The binder covers a patch on the bacterial Clp protease adaptor ClpS where an aspartate-rich loop meets helices bearing aromatic, aliphatic and polar side chains. The binder is a 123-residue nanobody with three variable loops, CDR1, CDR2 and CDR3.

Target sequence: MNYLPFSLLGSESGGQEQEAPDIDVDVLEKEQEDDEEKSPWRVILFDDDIHTFDEVIGQLIKALGCTQDHAEELTYKVHNEGKAEVYKGSFEDCFEVNGVLKEIQLVTEIKG

Starting binder: DVQLVESGGGLVQPGGSLRLSCAASGFIFSLGIMSWFRQAPGKEREFIGAIRWSVGSTYYADSEKGRFTISRDNSKNTLYLQMNSLRPEDTAVYYCAAERDRGGLLGRRIDYWGQGTLVTVSS

A model of the two together, with the target as the first chain:
């Protein structure tokens, strides 16, 4: 009476095991992808007396892929308020953004 | 040196509008950023917004609610603040400020202040 509860089914096992269907990296990534705006990590940019607006604007565009208007808004916020959150997302994305900002020695922090 | 002189302040009813002016004179060729601040009674001076003089791009503090517009007239070396839908909490002394163009350093450094003009919003 050993039953094959599996028979079912599994026959479709499709085996296939390897991708046994479910372990499709793409699917997994979709399921695990977080909305950057909902992730707990962020990059904070601080002011300094060394960099110019144009240098910071250019580096923000490079790091974020944002519009010039957005980079200017962030740069003015840092200038007028001493710091600004310039990016929010996964830790991995924040690490990458932070690395680009550090290419010109901007003062930054990743916060969780 | 640069002198900044604000004008246009006065008494206005709630819902009204005013346009403030800040005339710059003296050695103005070195101006980089001009700004508006205000100080209400008993409060710290508050940043309103700024304009990058050479290109005309503007920035407004997050607390500004879209009722104020900064502009400039290069031919008169004058900065403007258009204030609409005024409320009693907008009552303050309004200051013009300027930063010299030192390459536009990321850290703020106000080089010149005007004397201020009083705006009173009251019924």
């Amino acid at each position: 009476m050993n039953y094959l509860p599996f028979s079912l089914l599994g026959s479709e096992s499709g085996g296939q095991e390897q991708e046994a269907p479910d372990i499709d990296v793409d699917v997994l990534e979709k399921e695990q992808e977080d909305d950057e705006e909902k992730s707990p990590w962020r990059v904070i940019l601080f002011d300094d007396d060394i960099h110019t607006f144009d240098e910071v604007i250019g580096q923000l565009i490079k790091a974020l892929g944002c519009t010039q208007d957005h980079a200017e808004e962030l740069t003015y916020k840092v200038h007028n308020e001493g710091k600004a959150e310039v990016y929010k997302g996964s830790f991995e994305d924040c690490f990458e953004v932070n690395g680009v900002l550090k290419e010109i020695q901007l003062v930054t922090e990743i916060k969780g | 040196d640069v002198q900044l002189v604000e004008s246009g302040g006065g008494l206005v009813q709630p819902g009204g509008s005013l346009r403030l002016s800040c005339a710059a004179s003296g050695f103005i060729f070195s101006l980089g950023i001009m700004s508006w601040f205000r100080q209400a009674p008993g409060k710290e001076r508050e940043f309103i917004g700024a304009i990058r003089w050479s290109v005309g791009s503007t920035y407004y503090a997050d607390s500004e609610k879209g009722r104020f517009t900064i502009s400039r007239d290069n031919s008169k070396n004058t900065l403007y603040l258009q204030m609409n839908s005024l409320r009693p909490e907008d009552t303050a002394v309004y200051y013009c400020a300027a930063e010299r163009d030192r390459g536009g350093l990321l850290g703020r450094r106000i080089d010149y202040w005007g004397q201020g003009t009083l705006v009173t919003v009251s019924s």

Numbering runs sequentially along each chain, without an antibody scheme. All structures and effects described here are predictions from a structural model, plausible but untested by experiment. Every substitution is made in the binder, and each mutant is built on and compared with the baseline, the best design so far.

What happens with Tyr59Met and Glu99His? In CDR2, Tyr59 rests against target Tyr76, Lys77 and Asn80 and hydrogen-bonds to Glu81. In CDR3, Glu99 touches and hydrogen-bonds to target His79.

Result: Predicted binding is greatly reduced, and the binder cannot be placed reliably. Losing either hydrogen bond could contribute, but the pair does not separate them.

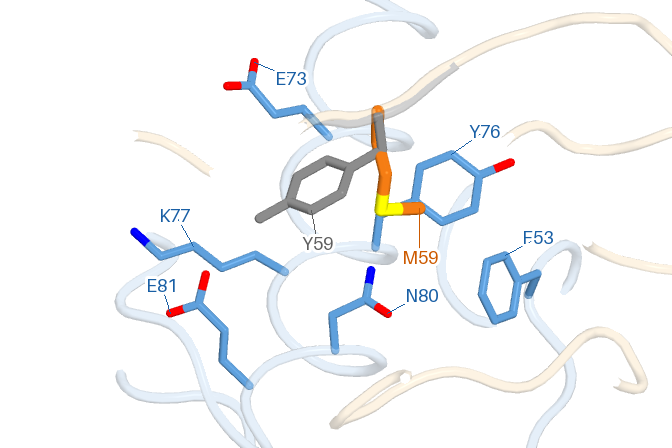
Tyr59Met overlaid on the baseline pose, with the old side chain gray, the new one orange, and target residues including Tyr76, Lys77 and Glu81 blue. The close-ups each come from a single predicted structure, whose polar contacts are dashed; the text follows the consensus of the predictions, so the two can differ.

How do Leu106Arg and Arg109Asn in CDR3 fare? Leu106 lies against target Asp47, Val56 and Val78, while its backbone hydrogen-bonds to His51 and His79. Arg109 has no consistent target contact.

Result: Predicted binding is reduced, with no dependable bound structure. A charged arginine is probably a poor match for the target's nonpolar valines, although the other substitution may also matter.

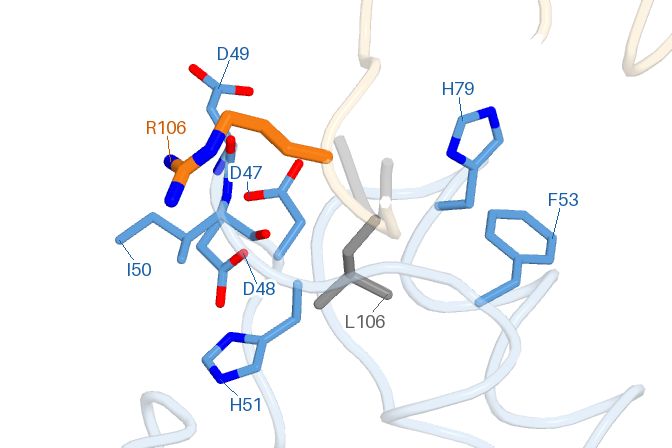
Leu106Arg overlaid on the baseline pose, near target Asp47, His51 and His79.

What do Leu105Ile and Gly107Thr do? Both original CDR3 residues hydrogen-bond through their backbones, Leu105 to target His79 and Gly107 to the backbone of target Asp48.

Result: Predicted binding is essentially unchanged, and the baseline stays. Both backbone bonds survive. Ile105 touches target Asp49, while Thr107 hydrogen-bonds to target Asp47 and lies along Asp47, Asp48 and Asp49. Added contacts do not necessarily make a better design.

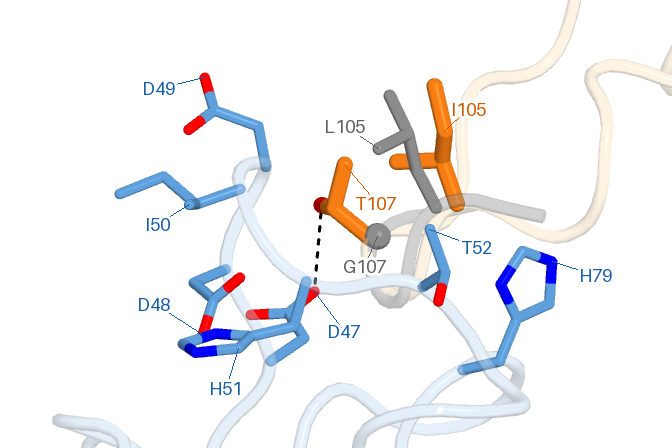
Leu105Ile and Gly107Thr beside target Asp47, Asp48, Asp49 and His79.

What is the effect of Tyr59Gln alone? It puts an amide in place of the phenol that contacts target Tyr76, Lys77, Asn80 and Glu81.

Result: Predicted binding is sharply reduced, and the binder's position becomes uncertain. In this baseline, the tyrosine ring may provide support that a smaller, more flexible side chain cannot.

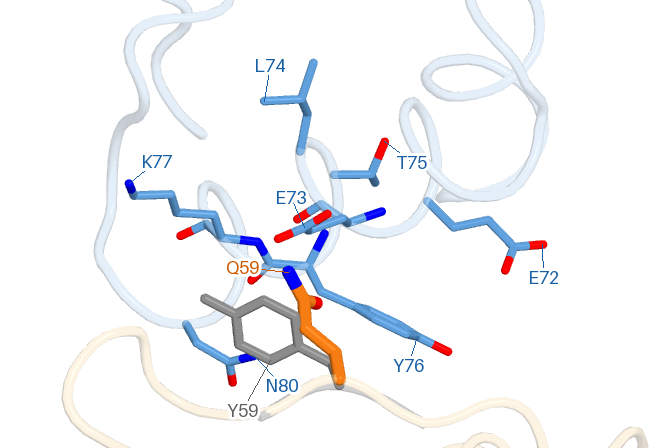
Tyr59Gln overlaid on the baseline pose, near target Tyr76, Lys77 and Asn80.

What follows from Glu99Thr with Gly104Leu? Glu99 hydrogen-bonds to target His79, and Gly104, also in CDR3, pairs its backbone with that of target Phe53.

Result: The mutant has much reduced predicted binding and no reliable placement. Threonine may be too short to reach the histidine, or leucine may disturb a loop shape that glycine allows.

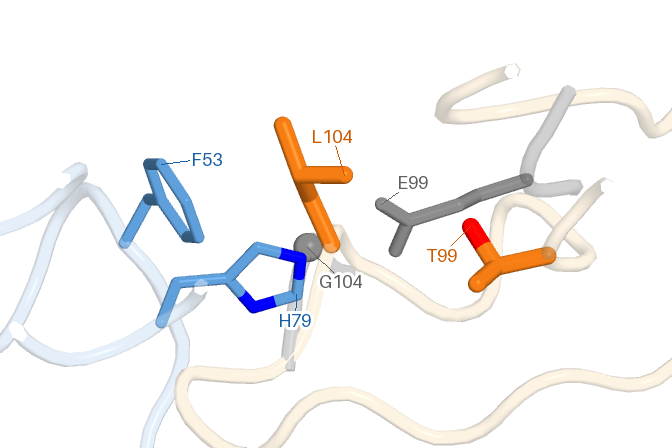
Gly104Leu and Glu99Thr with target Phe53 and His79.

How does the binder respond to Tyr59His and Glu99Tyr? The original residues hydrogen-bond to target Glu81 and His79, respectively, and Tyr59 also leans on the helix around target Tyr76.

Result: Predicted binding is greatly reduced, leaving no trustworthy contacts to inspect. Both new side chains can form hydrogen bonds, so that ability alone seems insufficient without suitable reach or charge.

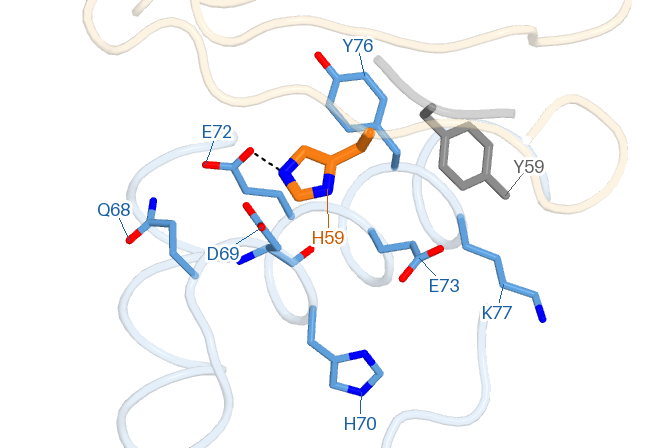
Tyr59His near target Glu72, Glu73, Tyr76 and Lys77.

What comes of Leu105Met and Leu106Phe? Both leucines hydrogen-bond through their backbones to target His79, and the Leu106 side chain meets target Asp47, Val56 and Val78.

Result: Predicted binding is improved, and this mutant becomes the baseline. Phe106 keeps the leucine's contacts and adds packing against target Leu45, Phe46, His51, Phe53 and Thr75. Met105 trades its backbone bond for contact with target Ile50, and binder Arg108 gains a backbone hydrogen bond to target Asp47. The ring probably fills a largely hydrophobic pocket more completely, though methionine may share the credit.

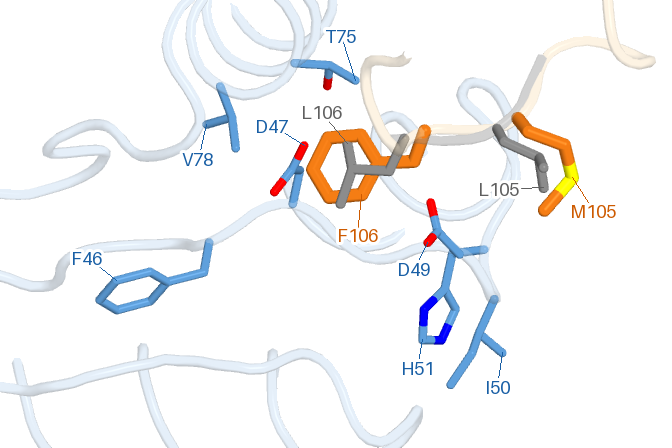
Leu106Phe and Leu105Met among target Phe46, Ile50, His51, Thr75 and Val78.

What does Phe106Lys do? The phenylalanine occupies the pocket lined by target Leu45, Phe46, Phe53, Val56 and Val78.

Result: Predicted binding is strongly reduced, and no convincing complex emerges. Lysine likely sacrifices the ring's packing while bringing a charge into greasy surroundings.

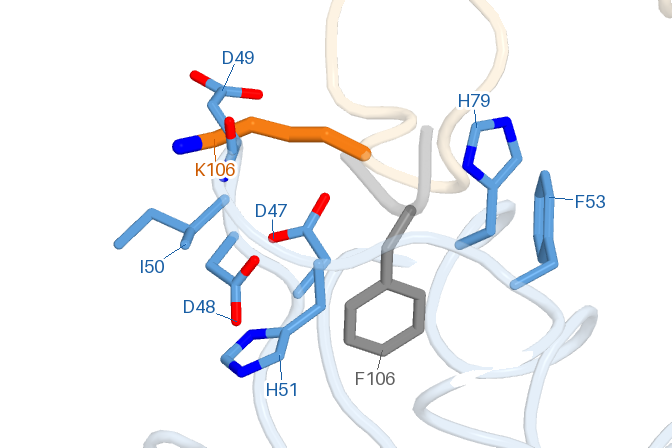
Phe106Lys overlaid on the baseline pose, near target Asp47, His51 and Phe53.

What happens with Glu99Asn and Gly103Asn in CDR3? Glu99 hydrogen-bonds to target His79, whereas Gly103 only grazes target Thr52.

Result: Predicted binding is greatly reduced, and the bound arrangement is unclear. A shorter, neutral residue at 99 may partner the histidine poorly, but replacing the glycine could also strain the loop.

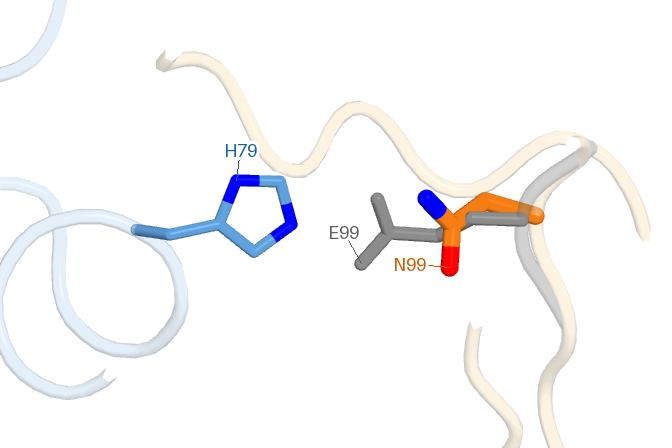
Glu99Asn overlaid on the baseline pose beside target His79.

How does Phe106Thr fare? It places a small, branched, polar side chain where the ring spans the target pocket from Leu45 to Val78.

Result: This mutant shows heavily reduced predicted binding and no settled position. Threonine is probably too small and polar to replace the ring.

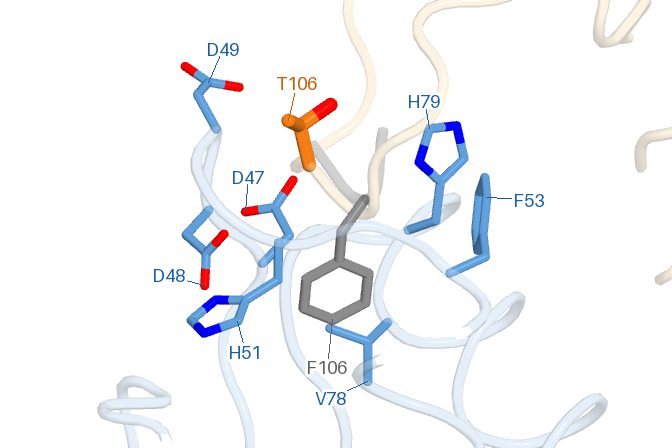
Phe106Thr overlaid on the baseline pose, near target His51, Phe53 and Val78.

What about Phe106Val with Gly107Arg? Phe106 fills the pocket, and neighbouring Gly107 bonds to the backbone of target Asp48.

Result: Predicted binding is reduced. Val106 retains the backbone bonds and touches target Asp47 and Asp48, but misses the hydrophobic lining. Arg107 forms a salt bridge with target Asp47, while the backbone bonds from binder positions 107 and 108 disappear. The new charge pair apparently cannot offset these losses.

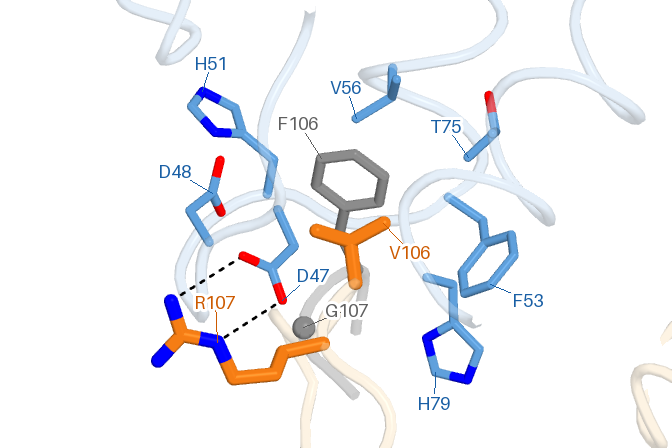
Phe106Val and Gly107Arg with target Asp47, Asp48, His51 and Val56.

What is the effect of Gly107Glu? The glycine meets the target only through its backbone bond to Asp48.

Result: Predicted binding is sharply reduced, without a reliable model of the complex. Repulsion between the new carboxylate and target Asp47, Asp48 and Asp49 is a likely cause.

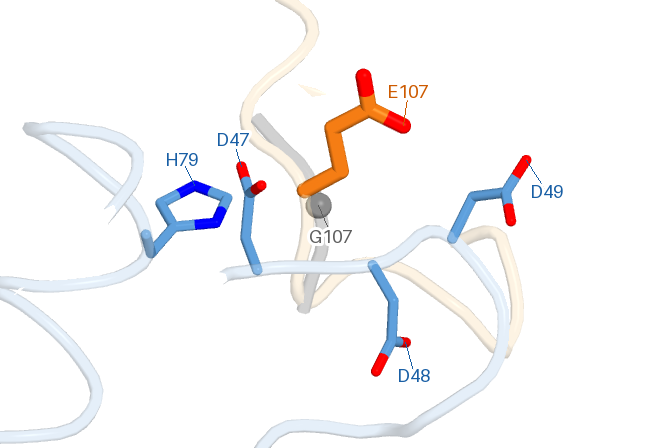
Gly107Glu beside target Asp47, Asp48 and Asp49.

What do Phe106Arg and Arg108Asn do together? Phe106 sits in the pocket. Arg108 lies against target His79 and Asn80, hydrogen-bonds to the latter's backbone, and uses its own backbone to bond to target Asp47.

Result: Predicted binding is greatly reduced, and the binder's placement is doubtful. This fits the other mutants with a charge at 106, although losing the Arg108 side chain may add to the cost.

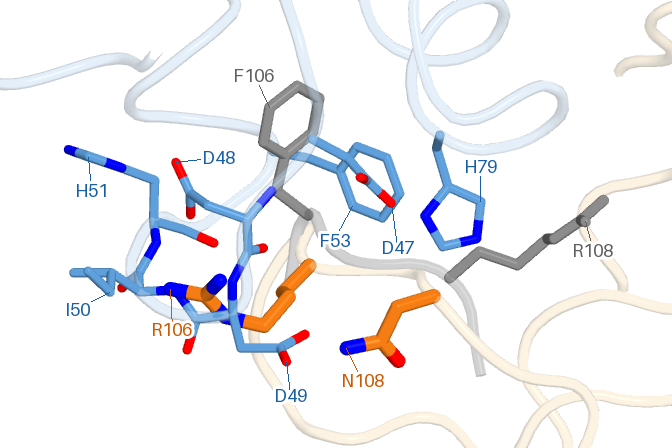
Phe106Arg and Arg108Asn overlaid on the baseline pose, near target Asp47, Phe53 and His79.

How does Phe106Ile compare? An aliphatic side chain replaces the ring whose contacts include target Leu45, Phe46, Asp47 and Val56.

Result: Predicted binding is reduced. Ile106 keeps the backbone bonds, still meets target His51, Phe53, Val56, Thr75 and Val78, and now packs against Asp48 and His79. It loses target Leu45, Phe46 and Asp47, suggesting that the pocket rewards reach and shape as well as hydrophobicity.

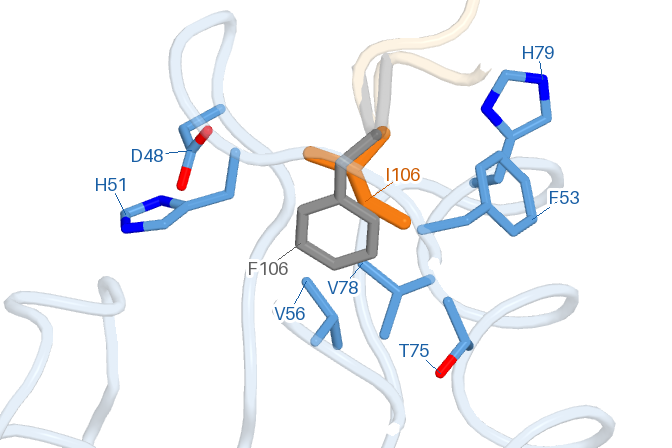
Phe106Ile among target Phe53, Val56, Thr75 and Val78.

What follows from Arg52Leu and Glu99Asp? Arg52 in CDR2 touches and hydrogen-bonds to target Tyr76, and Glu99 bonds to target His79.

Result: The pair leaves predicted binding much reduced and the contacts unresolved. Leucine's side chain cannot hydrogen-bond, and aspartate keeps the charge but shortens the reach, so either could be responsible.

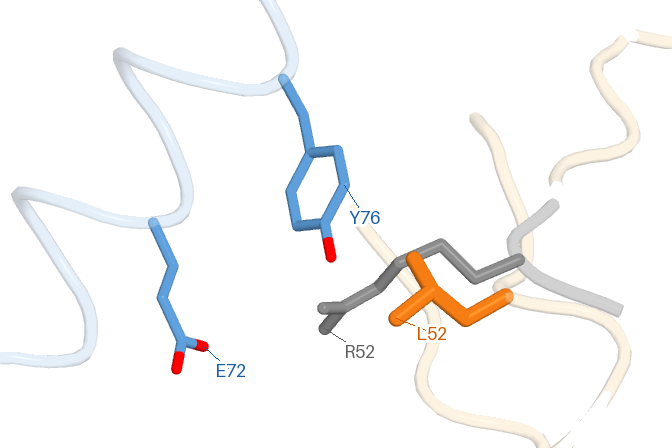
Arg52Leu with target Glu72 and Tyr76.

What happens with Ile33Phe and Gly107His? In this baseline, Ile33 in CDR1 touches target Tyr76, and Gly107 makes its backbone bond to target Asp48.

Result: Predicted binding is improved, and both substitutions enter the baseline. Phe33 meets target Phe53, Tyr76 and His79. His107 keeps the backbone bond, hydrogen-bonds to target Asp47 and rests against Asp47 and Asp49. Aromatic packing and a polar partner for the acidic loop may both help.

Nearby contacts also shift. Binder Phe47 and Ala50 now touch target Tyr76, while binder Arg52 gives up packing there and gains a salt bridge with target Asp54. Binder Tyr59 loses contact with target Lys77 and Asn80.

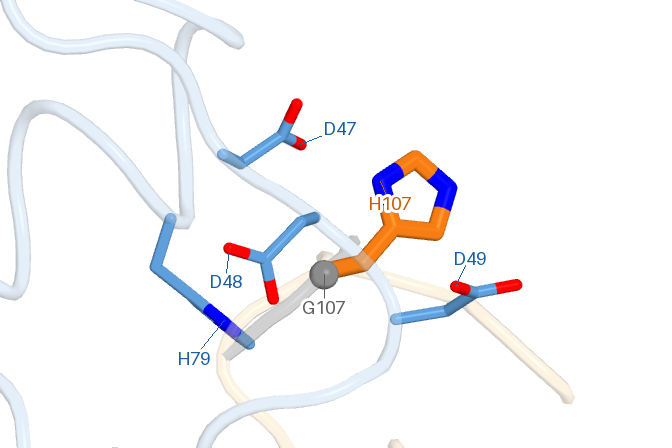
Gly107His beside target Asp47, Asp48 and Asp49.

What comes of Phe33Tyr and Tyr59Phe, which add one hydroxyl and remove another? Phe33 contacts target Phe53, Tyr76 and His79. Tyr59 now lies against target Glu72 and Tyr76 and hydrogen-bonds to Glu72.

Result: Predicted binding is strongly reduced, with no clear bound orientation. The added hydroxyl may crowd the aromatic cluster, or the removed one may cost a useful hydrogen bond.

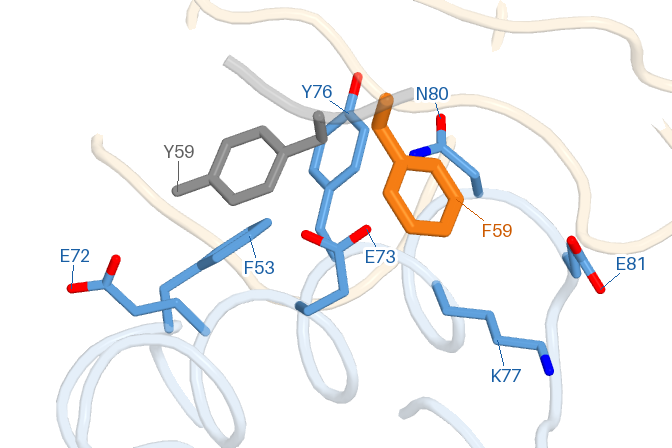
Tyr59Phe near target Glu72, Tyr76 and Lys77.

How does Ala50Trp in CDR2 fare? The alanine's methyl group touches target Tyr76.

Result: Predicted binding is greatly reduced, and the complex cannot be modelled with confidence. There is probably too little room for an indole where a methyl already reaches the target.

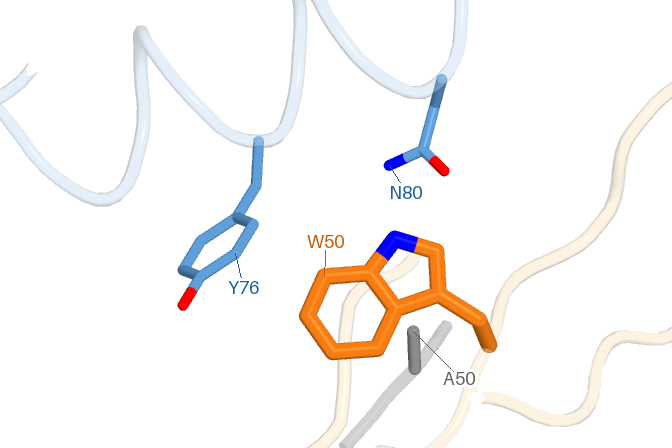
Ala50Trp with target Tyr76 and Asn80.

What does Tyr59Gln do in the present baseline? Here the tyrosine touches target Glu72 and Tyr76 and hydrogen-bonds to Glu72.

Result: Predicted binding is improved, making this mutant the baseline. Gln59 lies against target Tyr76 and Lys77 and hydrogen-bonds to Asn80 and Glu81, as suits an amide that can both donate and accept. Binder Phe33 gains contact with target Asn80, and binder Phe47 with target Glu81. Binder Phe47 and Ala50 leave target Tyr76, and binder Arg52 exchanges its salt bridge for a hydrogen bond to that tyrosine.

The same substitution sharply reduced predicted binding in the starting design. The intervening substitutions may anchor the binder well enough for glutamine to replace the ring, but the contacts alone do not explain the reversal.

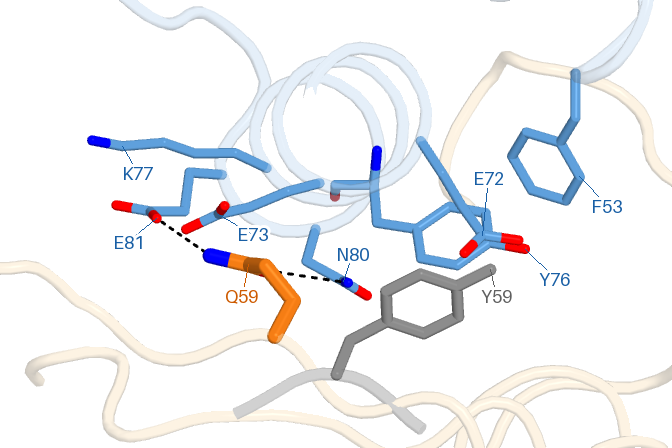
Tyr59Gln among target Tyr76, Lys77, Asn80 and Glu81.

The best design overall carries Ile33Phe, Tyr59Gln, Leu105Met, Leu106Phe and Gly107His. Its interface is modelled with confidence, and its predicted binding is greatly improved over the start.

Final binder: DVQLVESGGGLVQPGGSLRLSCAASGFIFSLGFMSWFRQAPGKEREFIGAIRWSVGSTQYADSEKGRFTISRDNSKNTLYLQMNSLRPEDTAVYYCAAERDRGGMFHRRIDYWGQGTLVTVSS

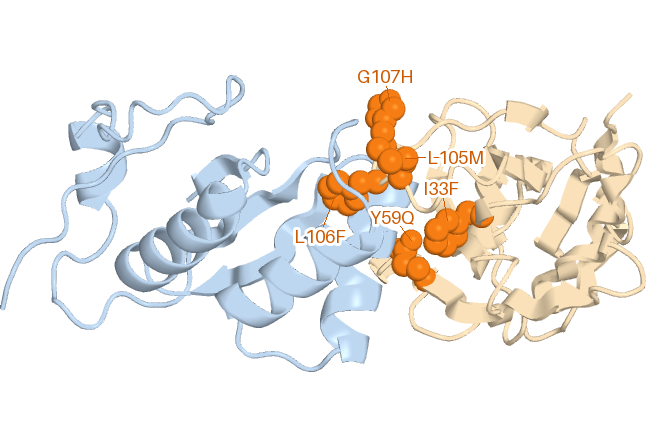
The final complex, with the target pale blue, the binder pale orange and side chains that differ from the start as orange spheres.

Against ClpS, the predictions favor a large hydrophobic side chain at binder position 106, with phenylalanine the best of those tried. Backbone hydrogen bonds from binder positions 104, 106, 107 and 108 hold CDR3 around it. Methionine at 105 accompanies the ring, and the acidic target loop accepts a hydrogen-bonding residue such as histidine at 107, while phenylalanine at 33 joins the target's aromatic cluster. None of these three substitutions is tested alone.

Along the target helix, glutamine is favored at binder position 59, but only with the other substitutions in place. Binder Arg52, Glu99 and Arg108 supply hydrogen bonds to target Tyr76, His79 and Asn80, respectively, and seem worth keeping, though each is changed only alongside another residue. Binder Asp62, never varied, forms a salt bridge with target Lys77. The predictions disfavor small or charged residues at binder position 106, a negative charge at 107 and a bulky ring at 50.